An antibody Fv against an EthD domain-containing protein

The target was an EthD domain-containing protein from Asterophora parasitica: MSTEGRTDRVRLLYFLKRNPKISKEEFAHHWINIATPIYTSLDIVKRNNITAQLTVSNDNVVGAHASGFPSSDWDGVATIEGPSFEKIFESLLSDEYKSLVGIEMPKFLDPSKSQILPLNVIAVAE

The starting design was an antibody Fv with these heavy and light chains: VH: QVQLVQSGGGVVQPGRSLKLSCLASGYWFMFFFHNWVKQRPGRGLEWIGRIVSFLDDTHYNQDFKDRFTISRDKSKNTLYLQMNSLRPEDTAVYYCAREWFWITVDWGQGTLVTVSS VL: DIQMTQSPSTLSASVGDRVTITCKASENVNAFGSWYQQKPGKAPKLLIYGAEYLATGVPSRFSGSGSGTDFTLTISSLQPDDFATYYCGQALSTRPTFGQGTKVEVK

Co-folded model of the target and the binder:
Amino acid sequence: MSTEGRTDRVRLLYFLKRNPKISKEEFAHHWINIATPIYTSLDIVKRNNITAQLTVSNDNVVGAHASGFPSSDWDGVATIEGPSFEKIFESLLSDEYKSLVGIEMPKFLDPSKSQILPLNVIAVAE
Amino acid sequence: QVQLVQSGGGVVQPGRSLKLSCLASGYWFMFFFHNWVKQRPGRGLEWIGRIVSFLDDTHYNQDFKDRFTISRDKSKNTLYLQMNSLRPEDTAVYYCAREWFWITVDWGQGTLVTVSS
Amino acid sequence: DIQMTQSPSTLSASVGDRVTITCKASENVNAFGSWYQQKPGKAPKLLIYGAEYLATGVPSRFSGSGSGTDFTLTISSLQPDDFATYYCGQALSTRPTFGQGTKVEVK
């Protein structure tokens, strides 16, 4: 199977650790209801056809804790999808992003522990 | 564990050139912004410039733009600072650093450059 | 350029003292203020980001406050490990800038 996948869209995963001073619930609230809606509303995000999908860690899976399986080290994962990594980074470098989204980021995440992973999309089921 | 391991410093004569290296590990180097910061002996911190590693896009403090160049090598996870036409006032410790949301979150150990005749 | 001015430049203190360092920005930097600790021969270490949030591994005796132009770093009860130089910084502008530093010395 080719690792190139789709050639018209790429994905960038953001692996997030929460600000250590807040709960998981406070992290999810700020991220999902404040920061991400601001990002997806930016003119550059709309012009560049960028979309976002959020996944929040769920430590309440009873079977995982009862069986001794390790919990996730991440508090959330954002999938940012766009036509190229260049177009995604153009949005992140914009003054619009910094002034509107960047000001919100330290309120809920820990920048020293968060990571980024680029991905190609490979469709395996239709 | 995030690590930034620096090398390439030393004593050089005025007018010469030197290239500093910063080897990154423990994170996806290409998808973070990186900085170089200068600290002269007994002085504070002075930002030299930033590279958006994925785009190979650089931004400089105007005081350094004409003599210093920031670059990186994707295959080696290494950040570089090329310093040309060195002067005695360039004598300093030089730090590479990882940036996240415009906050400098991780620093290399520093590389001493001494410019003297 | 946004200039960051720290006060005081040098501070003599004893173990157990409450230490306060202030930083004033020449322009409004919103919450993009940060604080760094540096010991001799070592790299700076991030202490506070977003004006008030402790970086991972930073002891709870450290705290930050402020917004806009005025920022404060407080050490509630100084420990031997805390004798160091402290820098504030801003990253709102395209050219990040740092304060001149505050050296905290043994009294």

The site spanned helices, strands and loops of the target. The heavy chain covered a largely hydrophobic surface that included target L12, F85, F89, L93, I116 and P118. The light chain lay against the helical stretch from target K98 to K107 and the loop beyond it. Residues are numbered sequentially along each chain, and those without a chain label belong to the target.

All structures and effects on binding were computed from models of the interface, and none was measured. Each mutant was made from the best design so far, called the working design, and compared with it.

The first mutant was heavy-chain G26S+Y27Q+F32R, in CDR-H1. The old glycine and tyrosine only grazed Q115, while the phenylalanine packed against I116. The predicted outcome was a complex of about the same stability, and the starting design was kept. None of the new residues held a steady contact, and a few neighboring contacts lapsed, which suggested that the old side chains had contributed little.

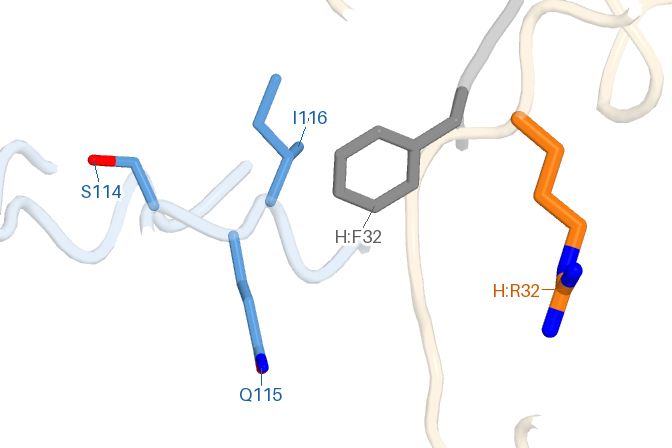
Heavy-chain F32R is shown beside target S114, Q115 and I116, with the old side chain gray, the new one orange and the target's residues blue. Throughout, dashed lines are the polar contacts of just the one model drawn; the text counts only contacts that most of the models share.

Heavy-chain F31L+L55W was combined with light-chain A91Y. The phenylalanine lay among L12, F85, F89, I116 and P118, the leucine touched E86, and the alanine's backbone hydrogen-bonded to K98. On the prediction, these substitutions would make binding weaker, and they were dropped. The mutant could not be placed on the target with confidence, so its contacts were unknown. The two much larger aromatic side chains may have crowded the interface.

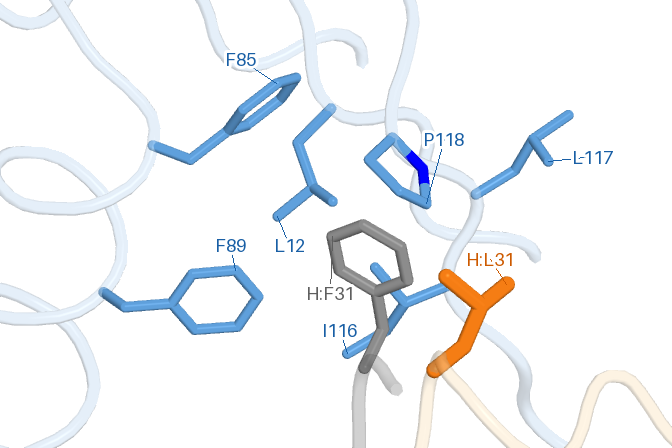
Heavy-chain F31L is shown with target L12, F85, F89, I116, L117 and P118.

Another mutant joined heavy-chain F54Y+W102A to light-chain L92I. The phenylalanine, in CDR-H2, packed against F85, E86 and F89. The tryptophan, in CDR-H3, rested on K98, to which the leucine's backbone made a hydrogen bond. The substitutions yielded a much looser predicted binder and were discarded. Again no reliable pose emerged. Removing the tryptophan's large surface was a plausible cause, though neither other change could be excluded.

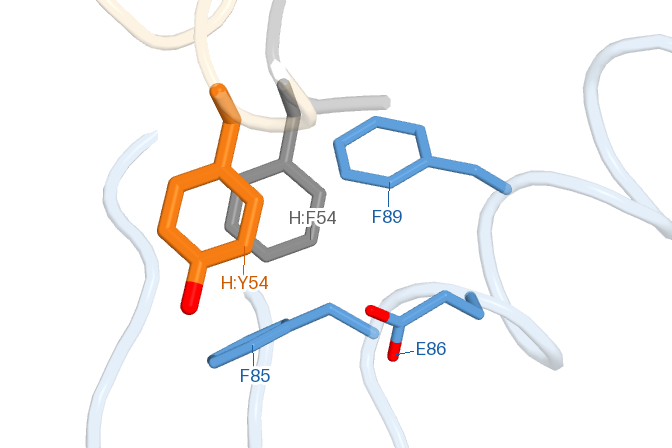
Heavy-chain F54Y is shown with target F85, E86 and F89.

Heavy-chain F54I was paired with light-chain A31N. The phenylalanine lay against F85, E86 and F89, and the alanine, in CDR-L1, had no steady partner. With these substitutions the complex was expected to form much more readily, and the mutant became the working design. The isoleucine kept F85 and F89 but left the acidic E86. The asparagine packed on I103 and hydrogen-bonded to its backbone. Light-chain F32 also reached K98, while light-chain S93 lost its bond to that lysine. A compact hydrophobe against aromatic rings and an amide against backbone both made chemical sense, but their shares of the gain could not be separated.

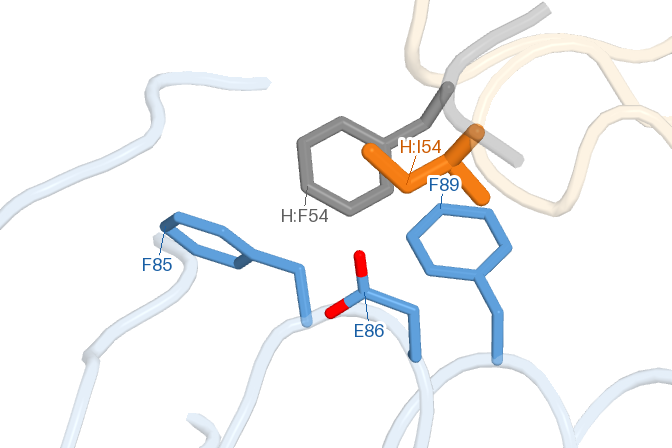
Heavy-chain F54I is shown with target F85, E86 and F89.

Light-chain F32Y+Y53L changed a phenylalanine that packed on K98, G102 and I103 and a CDR-L2 tyrosine that lay across N19, P106 and K107. The computed outcome was a strongly destabilized complex, so the working design stood. The new tyrosine hydrogen-bonded to the backbone of K98, G102 and I103, and light-chain Y49 gained a bond to D110. The leucine exchanged K107 for K21, however, and the heavy chain lost contacts with L12, L109 and P111. The added hydrogen bonds apparently did not make up for the altered packing.

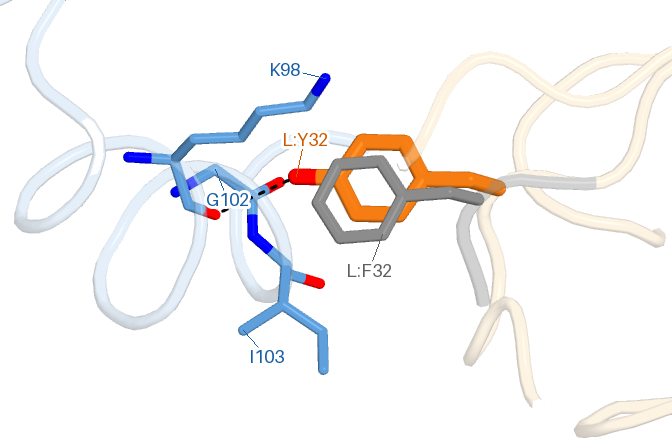
Light-chain F32Y is shown with target K98, G102 and I103.

Heavy-chain F32Y was tried with light-chain N30K. The old residues packed on I116 and I103, respectively. The prediction was that binding would be stronger, and both substitutions entered the working design. The tyrosine kept its packing and added a hydrogen bond to the backbone of I116, while the lysine still touched I103. A hydroxyl suits an exposed strand backbone and may have helped, although the lysine could also have contributed.

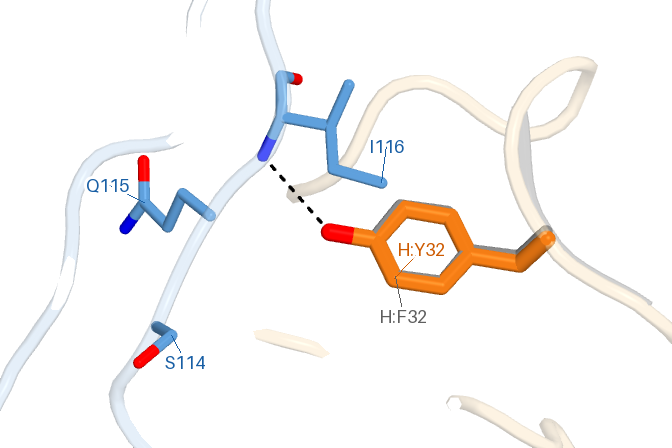
Heavy-chain F32Y is shown with target S114, Q115 and I116.

Heavy-chain V105S was combined with light-chain K30Y. The valine, in CDR-H3, touched P111 and S112, and the lysine touched I103. The pair gave a far looser binder in the model and was not kept. The serine retained only S112, and the tyrosine still packed on I103. These modest changes in contact did not explain so large a loss.

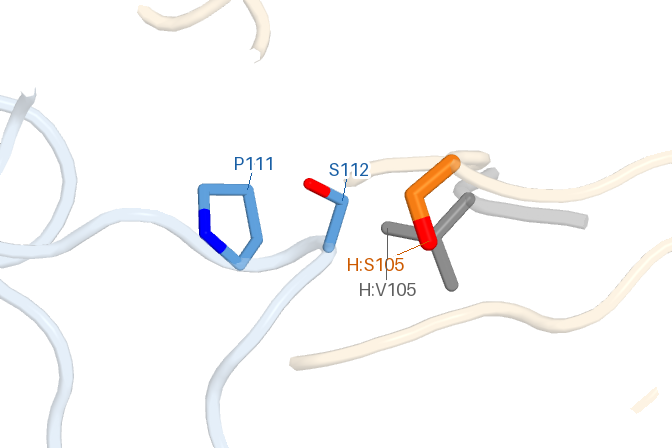
Heavy-chain V105S is shown with target P111 and S112.

Heavy-chain F101Y and light-chain F32W enlarged two phenylalanines. The first sat among Y97, M105 and L109, and the second lay on K98, G102 and I103. The complex was predicted to form much less readily, and the working design was retained. Both new rings kept the old partners, the tyrosine added Y14, and light-chain S93 regained its bond to K98. Heavy-chain W102 lost Y97, however, and light-chain N31 lost its packing on I103. The bulkier indole may have displaced its neighbors, or the hydroxyl may have fitted poorly in largely nonpolar surroundings.

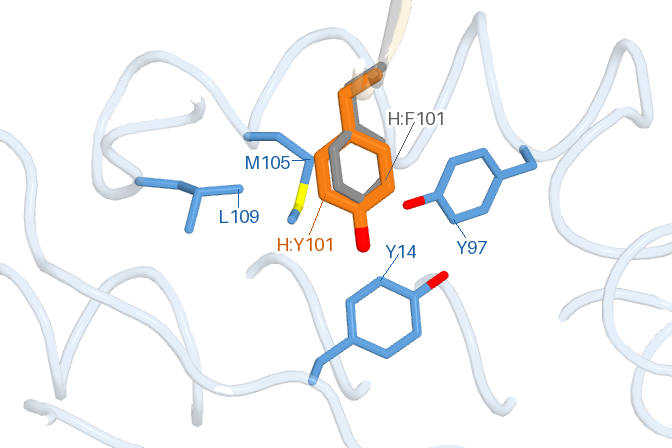
Heavy-chain F101Y is shown with target Y14, Y97, M105 and L109.

Heavy-chain W102L was then paired with light-chain F32W. The old tryptophan covered Y97, K98 and G102, next to the phenylalanine on K98, G102 and I103. The modelled outcome was a greatly destabilized complex, and the mutant was set aside. The leucine touched only K98. The new tryptophan left that lysine, and the backbone bonds to it from light-chain A91 and L92 disappeared. A disrupted hold on K98 was a likely cause, though it could not be assigned to either substitution.

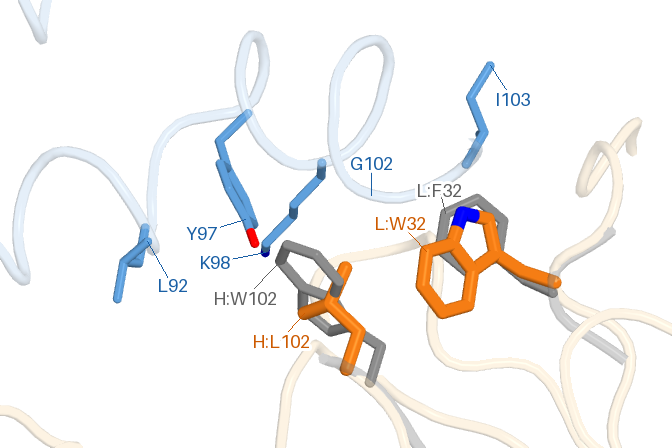
Light-chain F32W and heavy-chain W102L are shown with target L92, Y97, K98, G102 and I103.

The same positions, with the same original contacts, next received heavy-chain W102F and light-chain F32Y. On this prediction binding would be about the same, and the working design did not change. The phenylalanine held Y97 and K98, while the tyrosine kept the old packing and hydrogen-bonded to the backbone of K98. Light-chain S93 also bonded to that lysine. Six-membered rings thus seemed able to preserve the arrangement around K98. The result also cast suspicion on light-chain Y53L in the earlier mutant containing this tyrosine.

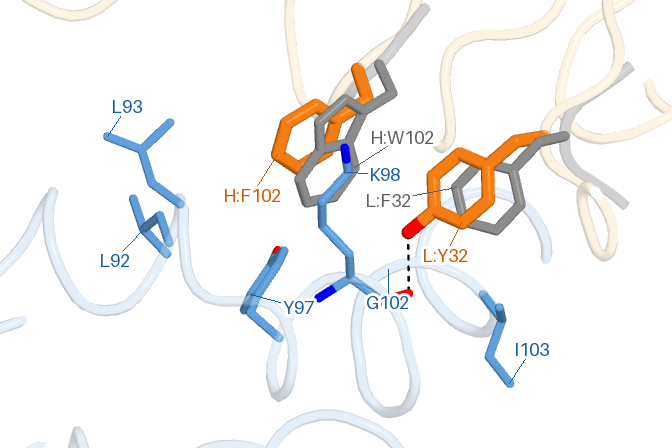
Heavy-chain W102F and light-chain F32Y are shown with target L92, L93, Y97, K98, G102 and I103.

Heavy-chain F31V+Y32I replaced the phenylalanine among L12, F85, F89, I116 and P118 and the tyrosine bonded to the backbone of I116. It yielded a predicted binder roughly equivalent to the working design and was not adopted. The valine kept every partner except F85, whereas the isoleucine made no hydrogen bond and hardly reached I116. Neither aromatic ring appeared essential, nor did that hydrogen bond.

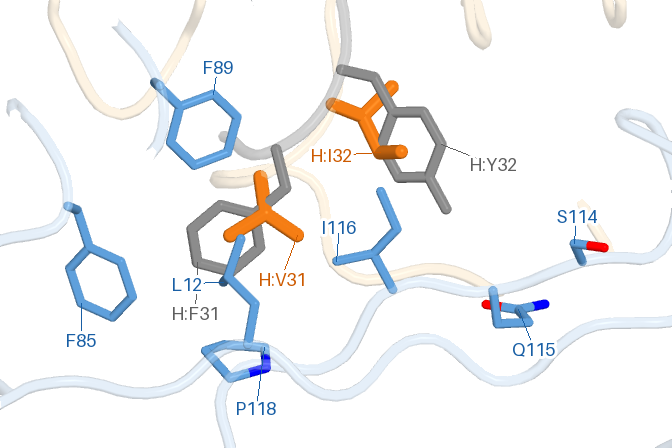
Heavy-chain F31V and Y32I are shown with target L12, F85, F89, S114, Q115, I116 and P118.

Light-chain G50S+Y53E altered a glycine that brushed P106 and the tyrosine across N19, P106 and K107. The complex was expected to form far less readily, and both substitutions were dropped. The serine packed on P106, while the glutamate hydrogen-bonded to N19 but gave up the tyrosine's packing. Heavy-chain F101 shifted from L109 toward Y14 and L92. A carboxylate was probably a poor replacement for a ring lying on proline, although the serine may also have crowded the site.

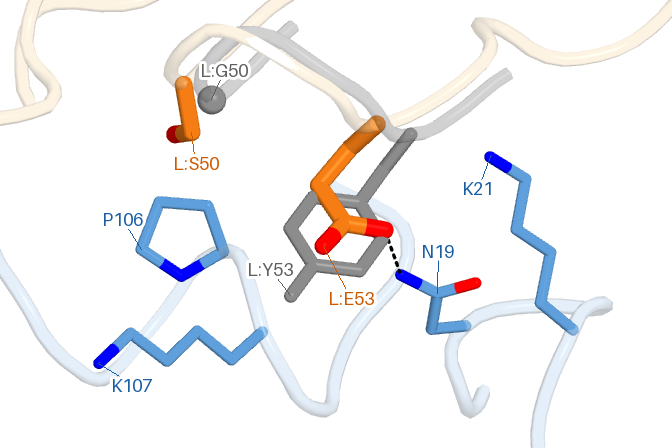
Light-chain Y53E and G50S are shown with target N19, K21, P106 and K107.

Heavy-chain V105A was combined with light-chain Y53M, replacing the valine on P111 and S112 and the tyrosine on N19, P106 and K107. The computed outcome left the complex essentially unchanged, and the working design stayed. The alanine had no steady contact, and the methionine packed on N19, P106 and D110. Elsewhere the heavy chain gained contacts with E90, P106 and S112 but lost some with L12 and L117, along with the bond to I116. A long, flexible methionine may have replaced the ring better than leucine or glutamate had. The valine's contacts looked dispensable, which pointed toward light-chain K30Y in the earlier loss without proving it responsible.

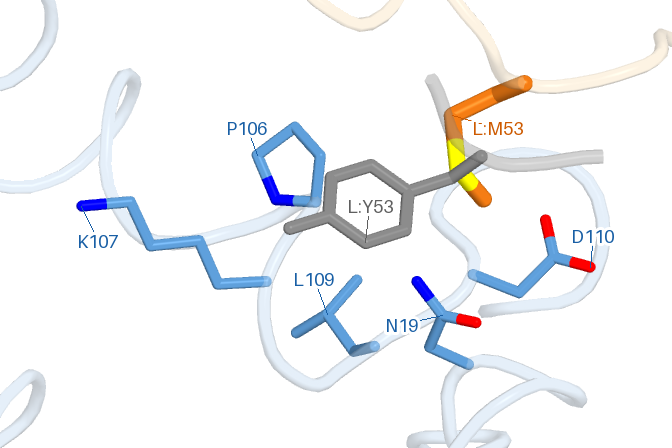
Light-chain Y53M is shown with target N19, P106, K107, L109 and D110.

Heavy-chain F31Y+W100L was joined to light-chain F32Y. The heavy-chain phenylalanine touched L12, F85, F89, I116 and P118, and the tryptophan touched Y14, P111, S114 and I116. The light-chain phenylalanine lay on K98, G102 and I103. The prediction was stronger binding, and this mutant became the working design. The heavy-chain tyrosine kept all but F89, which heavy-chain V52 now reached, and the light-chain tyrosine added a bond to the backbone of K98. The leucine retained S114 and I116, while neighboring heavy-chain F101 left Y97 and reached Y14 and L16. The smaller leucine may have let that ring settle against the strand residues, but no substitution was tested alone.

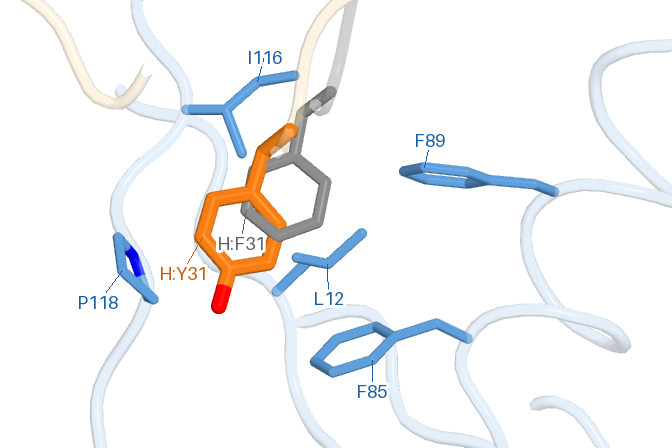
Heavy-chain F31Y is shown with target L12, F85, F89, I116 and P118.

Heavy-chain F101M+W102F changed two adjacent residues in CDR-H3. The phenylalanine now lay among Y14, L16, M105, L109 and P111, and the tryptophan packed on L93, Y97 and K98 and hydrogen-bonded to the backbone of L92. The pair yielded a looser predicted binder and was not carried forward. The methionine missed L16 and P111, and heavy-chain V52 lost L93. The new phenylalanine packed much as the tryptophan had but lacked the indole NH needed for the hydrogen bond. Either the thinner packing or the missing bond could have accounted for the decline.

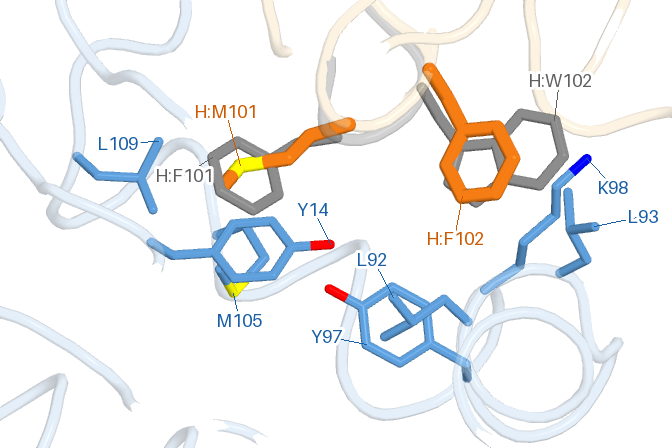
Heavy-chain F101M and W102F are shown with target Y14, L92, L93, Y97, K98, M105 and L109.

The best design overall carried heavy-chain F31Y+F32Y+F54I+W100L and light-chain N30K+A31N+F32Y. Its interface was modelled with confidence, and it was predicted to bind far better than the starting design. Its sequences were: VH: QVQLVQSGGGVVQPGRSLKLSCLASGYWFMYYFHNWVKQRPGRGLEWIGRIVSILDDTHYNQDFKDRFTISRDKSKNTLYLQMNSLRPEDTAVYYCARELFWITVDWGQGTLVTVSS VL: DIQMTQSPSTLSASVGDRVTITCKASENVKNYGSWYQQKPGKAPKLLIYGAEYLATGVPSRFSGSGSGTDFTLTISSLQPDDFATYYCGQALSTRPTFGQGTKVEVK

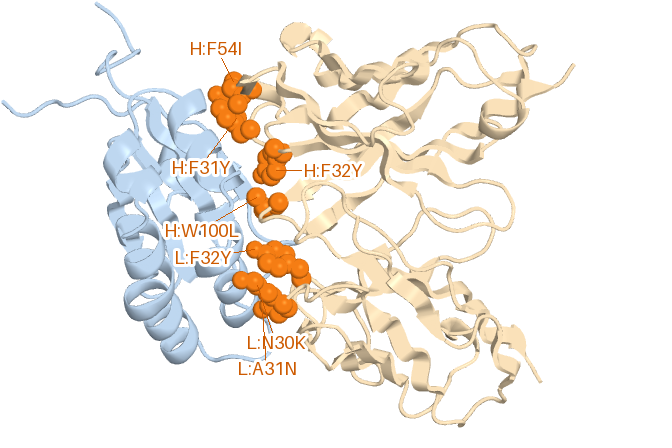
The whole final complex is shown with the target pale blue, the binder pale orange and the side chains that differ from the start as orange spheres.

The predictions favored a hydrophobic heavy-chain surface bordered by hydrogen bonds, many of them to the target's backbone. The best design had heavy-chain F101 among Y14, L16, M105 and L109, with the smaller heavy-chain L100 beside it, and heavy-chain W102 over L93, Y97 and K98. Heavy-chain I54 met F85 and F89, while heavy-chain Y31 and Y32 covered I116, where aromatic rings seemed optional. Light-chain N31 and Y32 bonded to the backbone of I103 and K98, and the backbone of light-chain residues 91 to 93 also held K98. Over P106, light-chain position 53 accepted tyrosine or methionine.

The predictions disfavored mutants with alanine or leucine at heavy-chain 102, tyrosine or methionine at heavy-chain 101, tryptophan at light-chain 32, or leucine or glutamate at light-chain 53. Each came with other substitutions, so these are cautions rather than isolated effects. Across the series, the models favored adding hydrogen bonds where the surrounding packing could largely be preserved.